Researcher: The target is a DUF7736 domain-containing protein: MSKRLTKEQAIIVTGFTGRTACGFSLFHEDVEKRLGRPVWTHEFGNKEFSEQLRDLYREDYLAICYSEEEAE

The starting nanobody is: EVQLLESGGGEVQPGGSLRLSCAASGFTVSGSNVSWYRQAPGKQREWVSVITRNGIIFYAESVKGRFTISRDNAKNTLYLQMSSLRAEDTAVYYCAKGASSVSDGDMYWGQGTLVTVKP

Folding the sequences together gives this model.
């Protein structure tokens, strides 16, 4: 069995934590689909934009977190 | 189900104006990032404008000052007011809803409405 993140999990970890878990091209495409606009590469270096991304991916991230109650 | 229905396309002279509408159902326009794209014959689809759920508006450089995006939350409708139209604005115009999450990661598209600016 693979121990690697799924594609979706890798995008989520990258967006919420800022720690690269997938290729930039894959992550960039997901961001553009979520925001409904083109996003330039240099925007990813902006602190306010990075905070927006963390907020954008927060619910996705929480949905993949281990939960003792849901594991039952 | 998410549905988007564009209308208001037609033929117009250079320098003319048109207003496009996009009636949305299955989601609220005010709760989503909603956008306009266009596709000219033989070209790839290109982004035109977006209004974010927080009400922030962005435009492609080619349309700034000529196009105005807006929404009517009571009618659940997105608009694009086009003025000073040029031949290069001829295209099928699509409205779109931004993806909701990574797992529901598809954009939703309308059928398109044709805008023709006569030479």
């Amino acid at each position: 069995m693979s121990k690697r993140l799924t594609k979706e999990q890798a995008i989520i970890v990258t967006g919420f934590t800022g720690r690269t878990a997938c290729g930039f091209s894959l992550f960039h495409e997901d961001v553009e689909k979520r925001l409904g606009r083109p996003v330039w590469t240099h925007e990813f270096g902006n602190k306010e934009f990075s905070e927006q991304l963390r907020d954008l991916y927060r619910e996705d991230y929480l949905a993949i977190c281990y939960s003792e109650e849901e594991a039952e | 189900e998410v549905q988007l229905l564009e209308s208001g396309g037609g033929e117009v002279q250079p320098g003319g104006s048109l207003r496009l509408s996009c009636a949305a159902s299955g989601f609220t326009v005010s709760g989503s990032n909603v956008s306009w794209y266009r596709q000219a014959p033989g070209k790839q689809r290109e982004w035109v404008s977006v209004i974010t759920r927080n009400g922030i508006i962005f435009y492609a450089e080619s349309v700034k000052g000529r196009f105005t995006i807006s929404r009517d939350n009571a009618k659940n409708t997105l608009y694009l007011q086009m003025s000073s139209l040029r031949a290069e604005d001829t295209a099928v115009y699509y409205c779109a809803k931004g993806a909701s999450s990574v797992s529901d990661g598809d954009m939703y598209w309308g059928q398109g409405t044709l805008v023709t600016v006569k030479p």

Modeller: Every structure and binding effect here is predicted, with nothing measured in an assay.

Researcher: How would you characterise the impact of the binder changes F58Y+A99I on the bound state?

Modeller: It is predicted to be stabilised, so this mutant becomes the reference. In CDR2, Tyr58 lies against target Arg37, as phenylalanine does. In CDR3, Ile99 keeps alanine's backbone hydrogen bond to target Lys33 and its packing against Lys33 and Arg34, while binder Ser100 gains a backbone hydrogen bond to Arg34. Isoleucine may cover those long side chains better, but neither change is isolated.

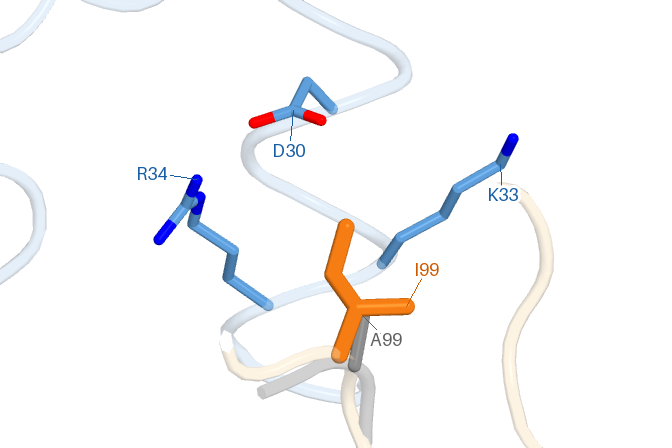
A99I beside target Asp30, Lys33 and Arg34, with the old side chain gray, the new one orange and target residues blue. These views use one predicted model apiece and draw its polar contacts as dashes; the text follows the consensus of the predictions, so the two can differ.

Researcher: Does Y58D+G98Q+S103K bind more poorly or more strongly than the reference?

Modeller: Far more poorly in the prediction, with no reliable pose. In the reference, Tyr58 rests on target Arg37, while CDR3 Gly98 grazes target Lys33 and Arg34, and Ser103 grazes Glu8. Glutamine may crowd the space glycine leaves, though any of the three could be responsible.

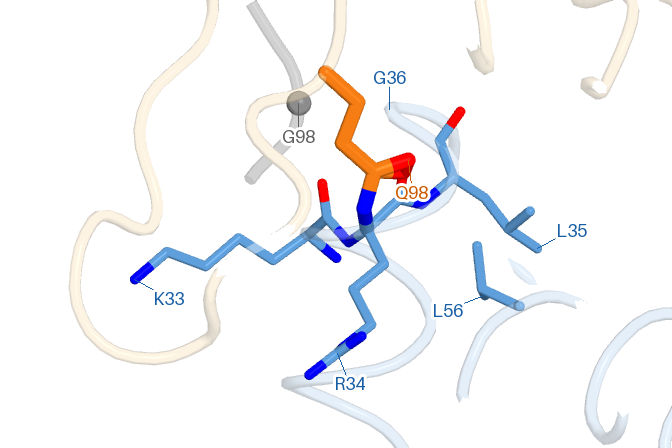
G98Q near target Lys33, Arg34, Leu35 and Gly36.

Researcher: How does N33D fare?

Modeller: Far worse, with no dependable complex predicted. Asn33 in CDR1 hydrogen-bonds to the backbone of target Arg34 and leans on Leu35. Aspartate has a similar shape but is charged and lacks the amide's hydrogen donor, which suggests that donor matters.

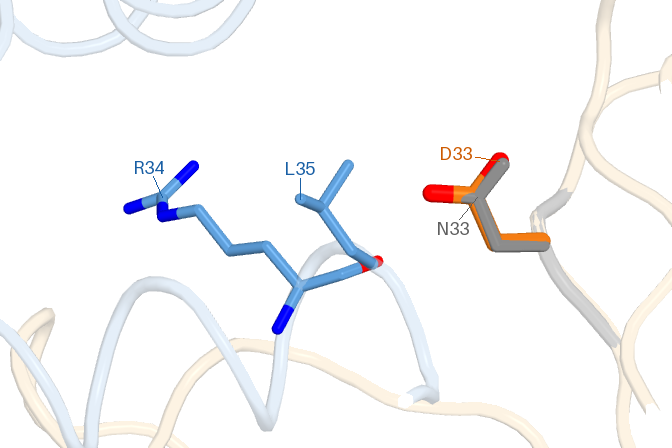
N33D laid onto the reference pose, beside target Arg34 and Leu35.

Researcher: Does S35G+G98P+S103R favour or disfavour binding?

Modeller: It disfavours predicted binding. CDR1 Ser35 loses its hydrogen bond to the target's Gly36 backbone, and binder Asn33 trades packing against target Leu35 for a bond to its backbone. There are gains: Pro98 lies along target Arg34 to Gly36, Arg103 forms a salt bridge with target Glu8, and binder Tyr37 bonds to the Gly36 backbone. Apparently they do not repay the losses.

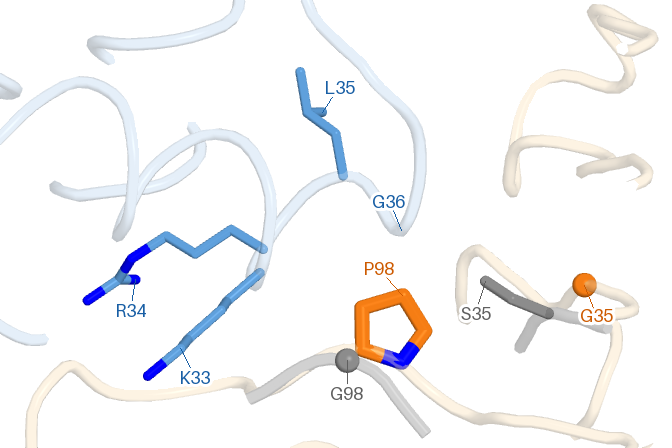
G98P and S35G with target Lys33 through Gly36.

Researcher: What does S101D do to the bound state?

Modeller: It is predicted to be greatly destabilised, leaving the pose uncertain. CDR3 Ser101 only brushes target Arg34 and Asp60. A carboxylate here would plausibly be repelled by Asp60.

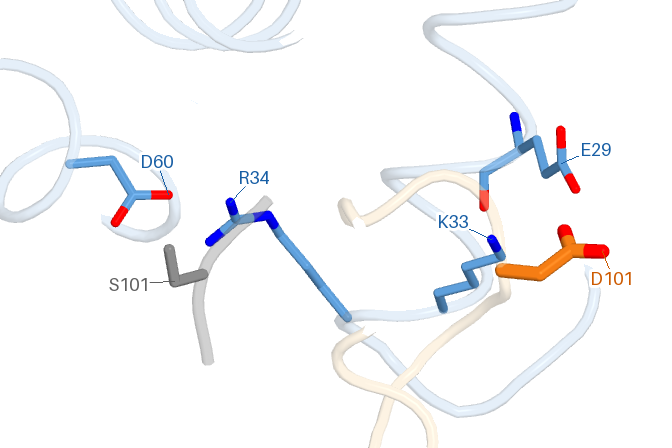
S101D overlaid on the reference pose, with target Glu29, Lys33, Arg34 and Asp60.

Researcher: In your opinion, is S35H a stronger or weaker binder than the reference?

Modeller: Much weaker, by prediction, and it cannot be placed confidently. Serine's small hydroxyl bonds to the backbone of target Gly36, and a histidine ring probably cannot fit that geometry.

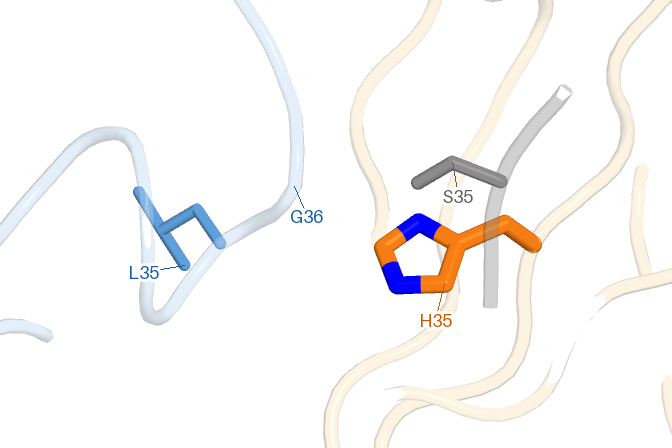
S35H beside target Leu35 and Gly36.

Researcher: Briefly, how does G98Q+I99Q+V102Y fare?

Modeller: Far worse, with no convincing modelled pose. The reference has tiny Gly98 and hydrophobic Ile99 by target Lys33 and Arg34, and Val102 against target Glu8, Ile11 and Ile12. Bulk at 98 or 102, or polarity at 99, could each spoil the fit of CDR3.

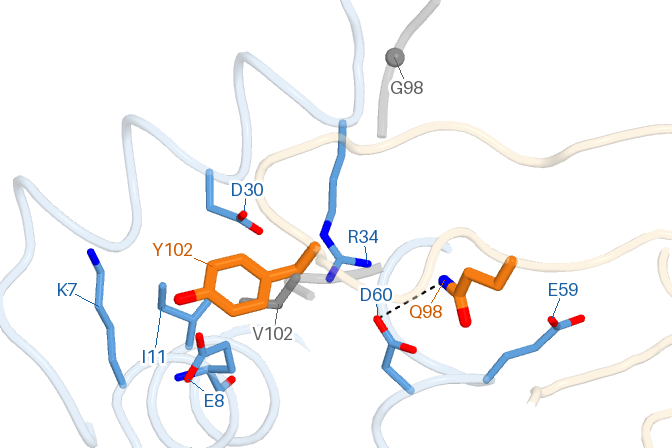
V102Y and G98Q with target residues including Glu8, Ile11, Arg34 and Asp60.

Researcher: Does Y58R help or hinder binding?

Modeller: Neither appreciably, in the prediction, so Tyr58 stays. Arginine still lies against target Arg37 despite their like charges. Guanidinium groups can stack, so packing may offset the repulsion.

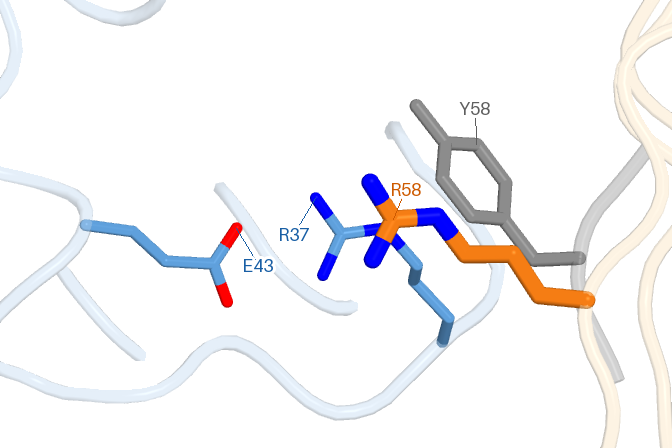
Y58R with target Arg37 and Glu43.

Researcher: How does S35G alone affect the bound state?

Modeller: It is strongly destabilised in the model, and no trustworthy pose remains. Glycine removes the hydroxyl that bonds to target Gly36. With histidine also failing, that bond looks important. The accompanying G98P+S103R seems to cushion its loss in the earlier mutant.

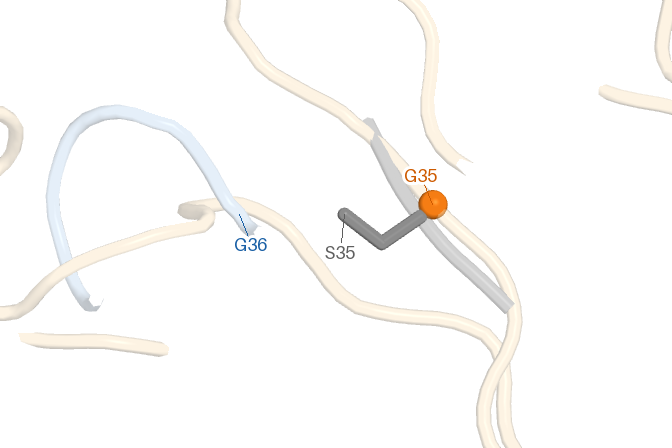
S35G placed on the reference pose, beside target Gly36.

Researcher: Would you expect T52L to bind more tightly or more loosely?

Modeller: It is predicted to bind more tightly and becomes the reference. CDR2 Thr52 has no lasting target contact, whereas leucine just reaches target Leu35. Hydrophobic surface may help there, but so light a touch hardly explains the gain.

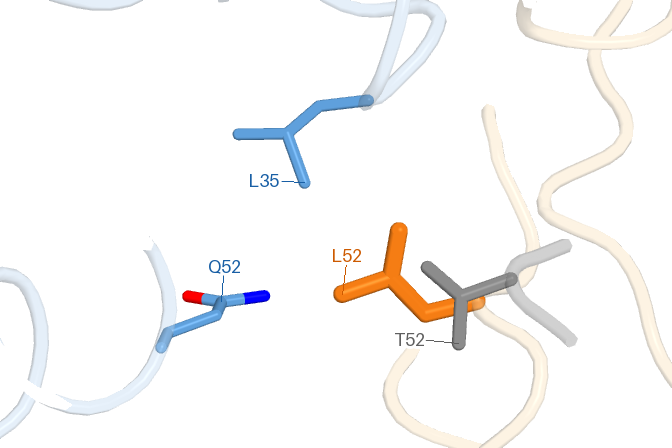
T52L near target Leu35 and Gln52.

Researcher: How does S35R+G98A+V102S compare with that reference?

Modeller: It fares far worse, with no secure pose predicted. Bulky arginine replaces the serine bonded to target Gly36, alanine adds a methyl near target Lys33 and Arg34, and polar serine replaces valine against target Ile11 and Ile12. Position 35 is a likely culprit given its single mutants, but the others may contribute.

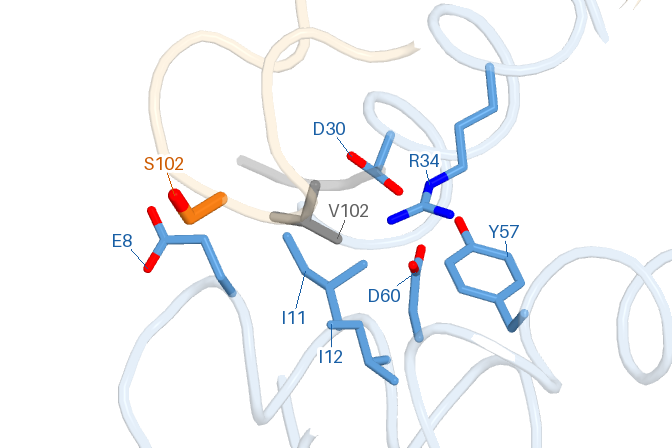
V102S with target residues including Glu8, Ile11, Ile12 and Asp60.

Researcher: Comment on whether S100T+S101R+V102I favours or disfavours binding.

Modeller: It favours predicted binding, and all three changes enter the reference. Thr100 keeps the backbone bond to target Arg34. Arg101 turns serine's glancing contacts into salt bridges with target Glu59 and Asp60. Ile102 retains valine's packing and its backbone bond to Asp60, and now also rests against that residue. Charge pairing would fit the opposite result for S101D, though the credit cannot be divided.

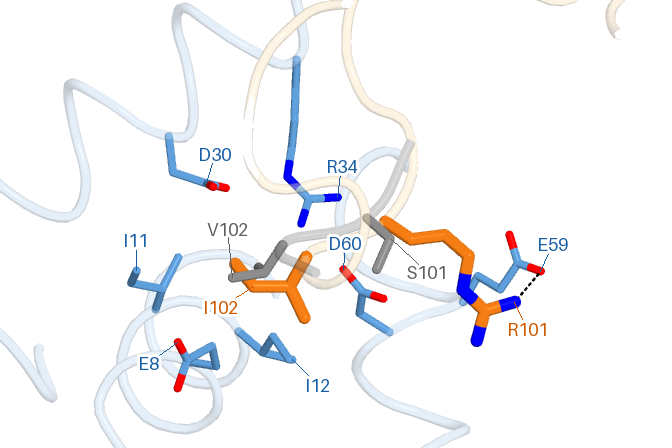
V102I and S101R with target residues including Ile11, Ile12, Glu59 and Asp60.

Researcher: What is the impact of L52H+M107Y on the bound state?

Modeller: The computed complex is destabilised. His52 hydrogen-bonds to the backbone of target Leu35. CDR3 Tyr107 keeps methionine's packing against target Lys33 and Gly36 and bonds to the Glu32 backbone. Binder Asp106 gains a salt bridge to Lys33 and binder Arg101 presses on target Asp60, but binder Asn33 loses its packing against Leu35. That loss, or the cost of stripping water from polar groups, may outweigh the gains.

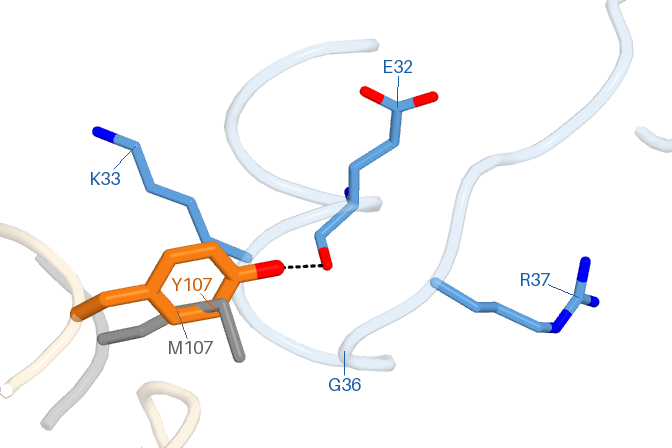
M107Y beside target Glu32, Lys33, Gly36 and Arg37.

Researcher: Is binding weaker or stronger with I99W+I102Y+M107Y?

Modeller: Predicted binding is far weaker, and the pose is unresolved. Large aromatics replace Ile99 by target Lys33 and Arg34, Ile102 by Ile11 and Ile12, and Met107 by Lys33 and Gly36. Overcrowding is plausible, but no single ring can be blamed.

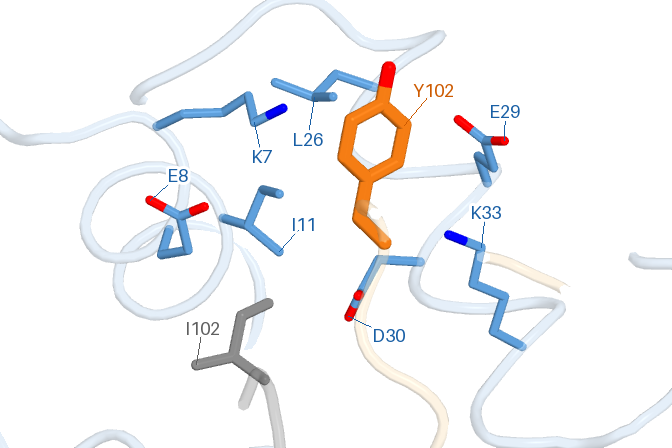
I102Y superimposed on the reference pose, with target residues including Glu8, Ile11 and Asp30.

Researcher: How does V50L fare against the target?

Modeller: Worse, according to the model. CDR2 Val50 sits against target Gly36 and Arg37, whereas leucine meets Leu35 and Arg37. Binder Tyr37 picks up packing and a hydrogen bond at Gly36, while binder Asn33 loses its packing against Leu35. The longer side chain seems to disturb a close fit.

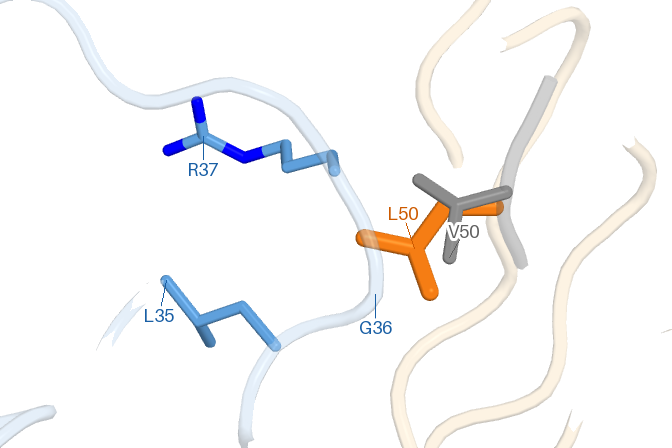
V50L with target Leu35, Gly36 and Arg37.

Researcher: Is D104E favourable or unfavourable for binding?

Modeller: It is predicted to be favourable and is kept. Neither acid at this CDR3 position contacts the target steadily, though binder Arg101 gains packing against target Asp60. An indirect effect on the loop is possible, but the contacts leave the cause open.

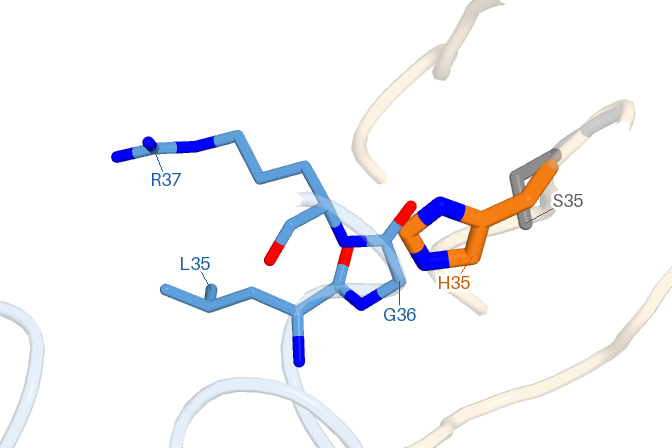
Caption withheld.

Researcher: And what does S35H+M107D, made in the reference just before D104E, do to the bound state?

Modeller: It is predicted to be severely destabilised, with no credible pose. S35H, already damaging alone, removes the serine bonded to target Gly36. Aspartate replaces the methionine lying against target Lys33 and Gly36, but its own effect cannot be separated.

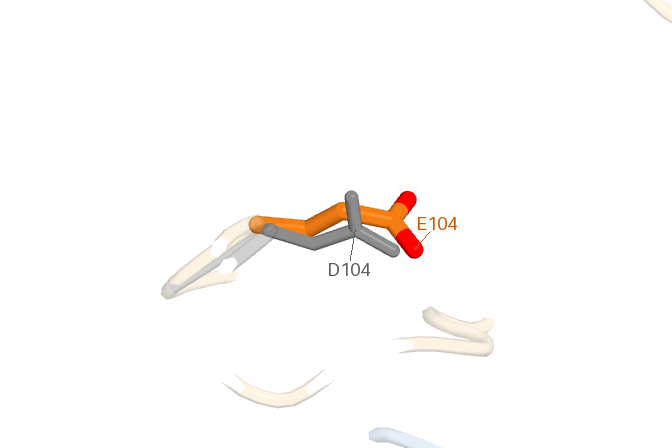
D104E, with no target residue close enough to be drawn.

Researcher: Which design is best overall?

Modeller: The one carrying T52L+F58Y+A99I+S100T+S101R+V102I+D104E, predicted to bind far better than the start: EVQLLESGGGEVQPGGSLRLSCAASGFTVSGSNVSWYRQAPGKQREWVSVILRNGIIYYAESVKGRFTISRDNAKNTLYLQMSSLRAEDTAVYYCAKGITRISEGDMYWGQGTLVTVKP

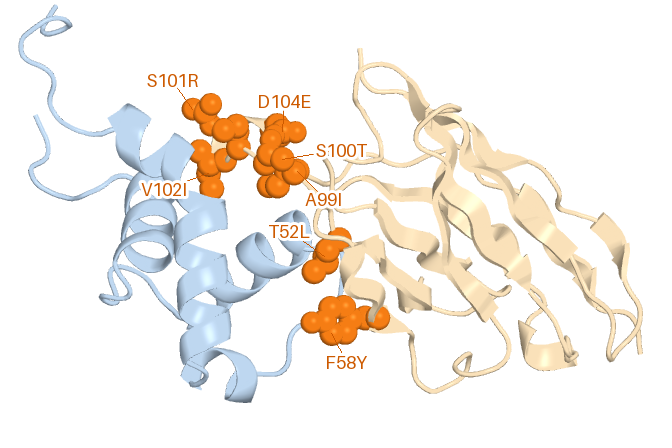
The final complex, with the target pale blue, the binder pale orange and changed side chains as orange spheres.

Researcher: What does this target want from a binder?

Modeller: The predictions favour a close fit along target Lys33 to Pro38. Binder Asn33, Ser35 and Trp47 hydrogen-bond to its backbone, while Val50, Ile99, Met107 and tyrosine or arginine at 58 supply packing. They also favour a positive side chain at 101 facing target Glu59 and Asp60, and a branched aliphatic one at 102 against target Ile11 and Ile12, with Leu52 and Glu104 at the binder's margins. Avoid replacing Ser35, putting aspartate at 33 or 101, or lengthening Val50. Replacing Gly98 and loading CDR3 with aromatics also look risky, though that evidence comes only from combined changes.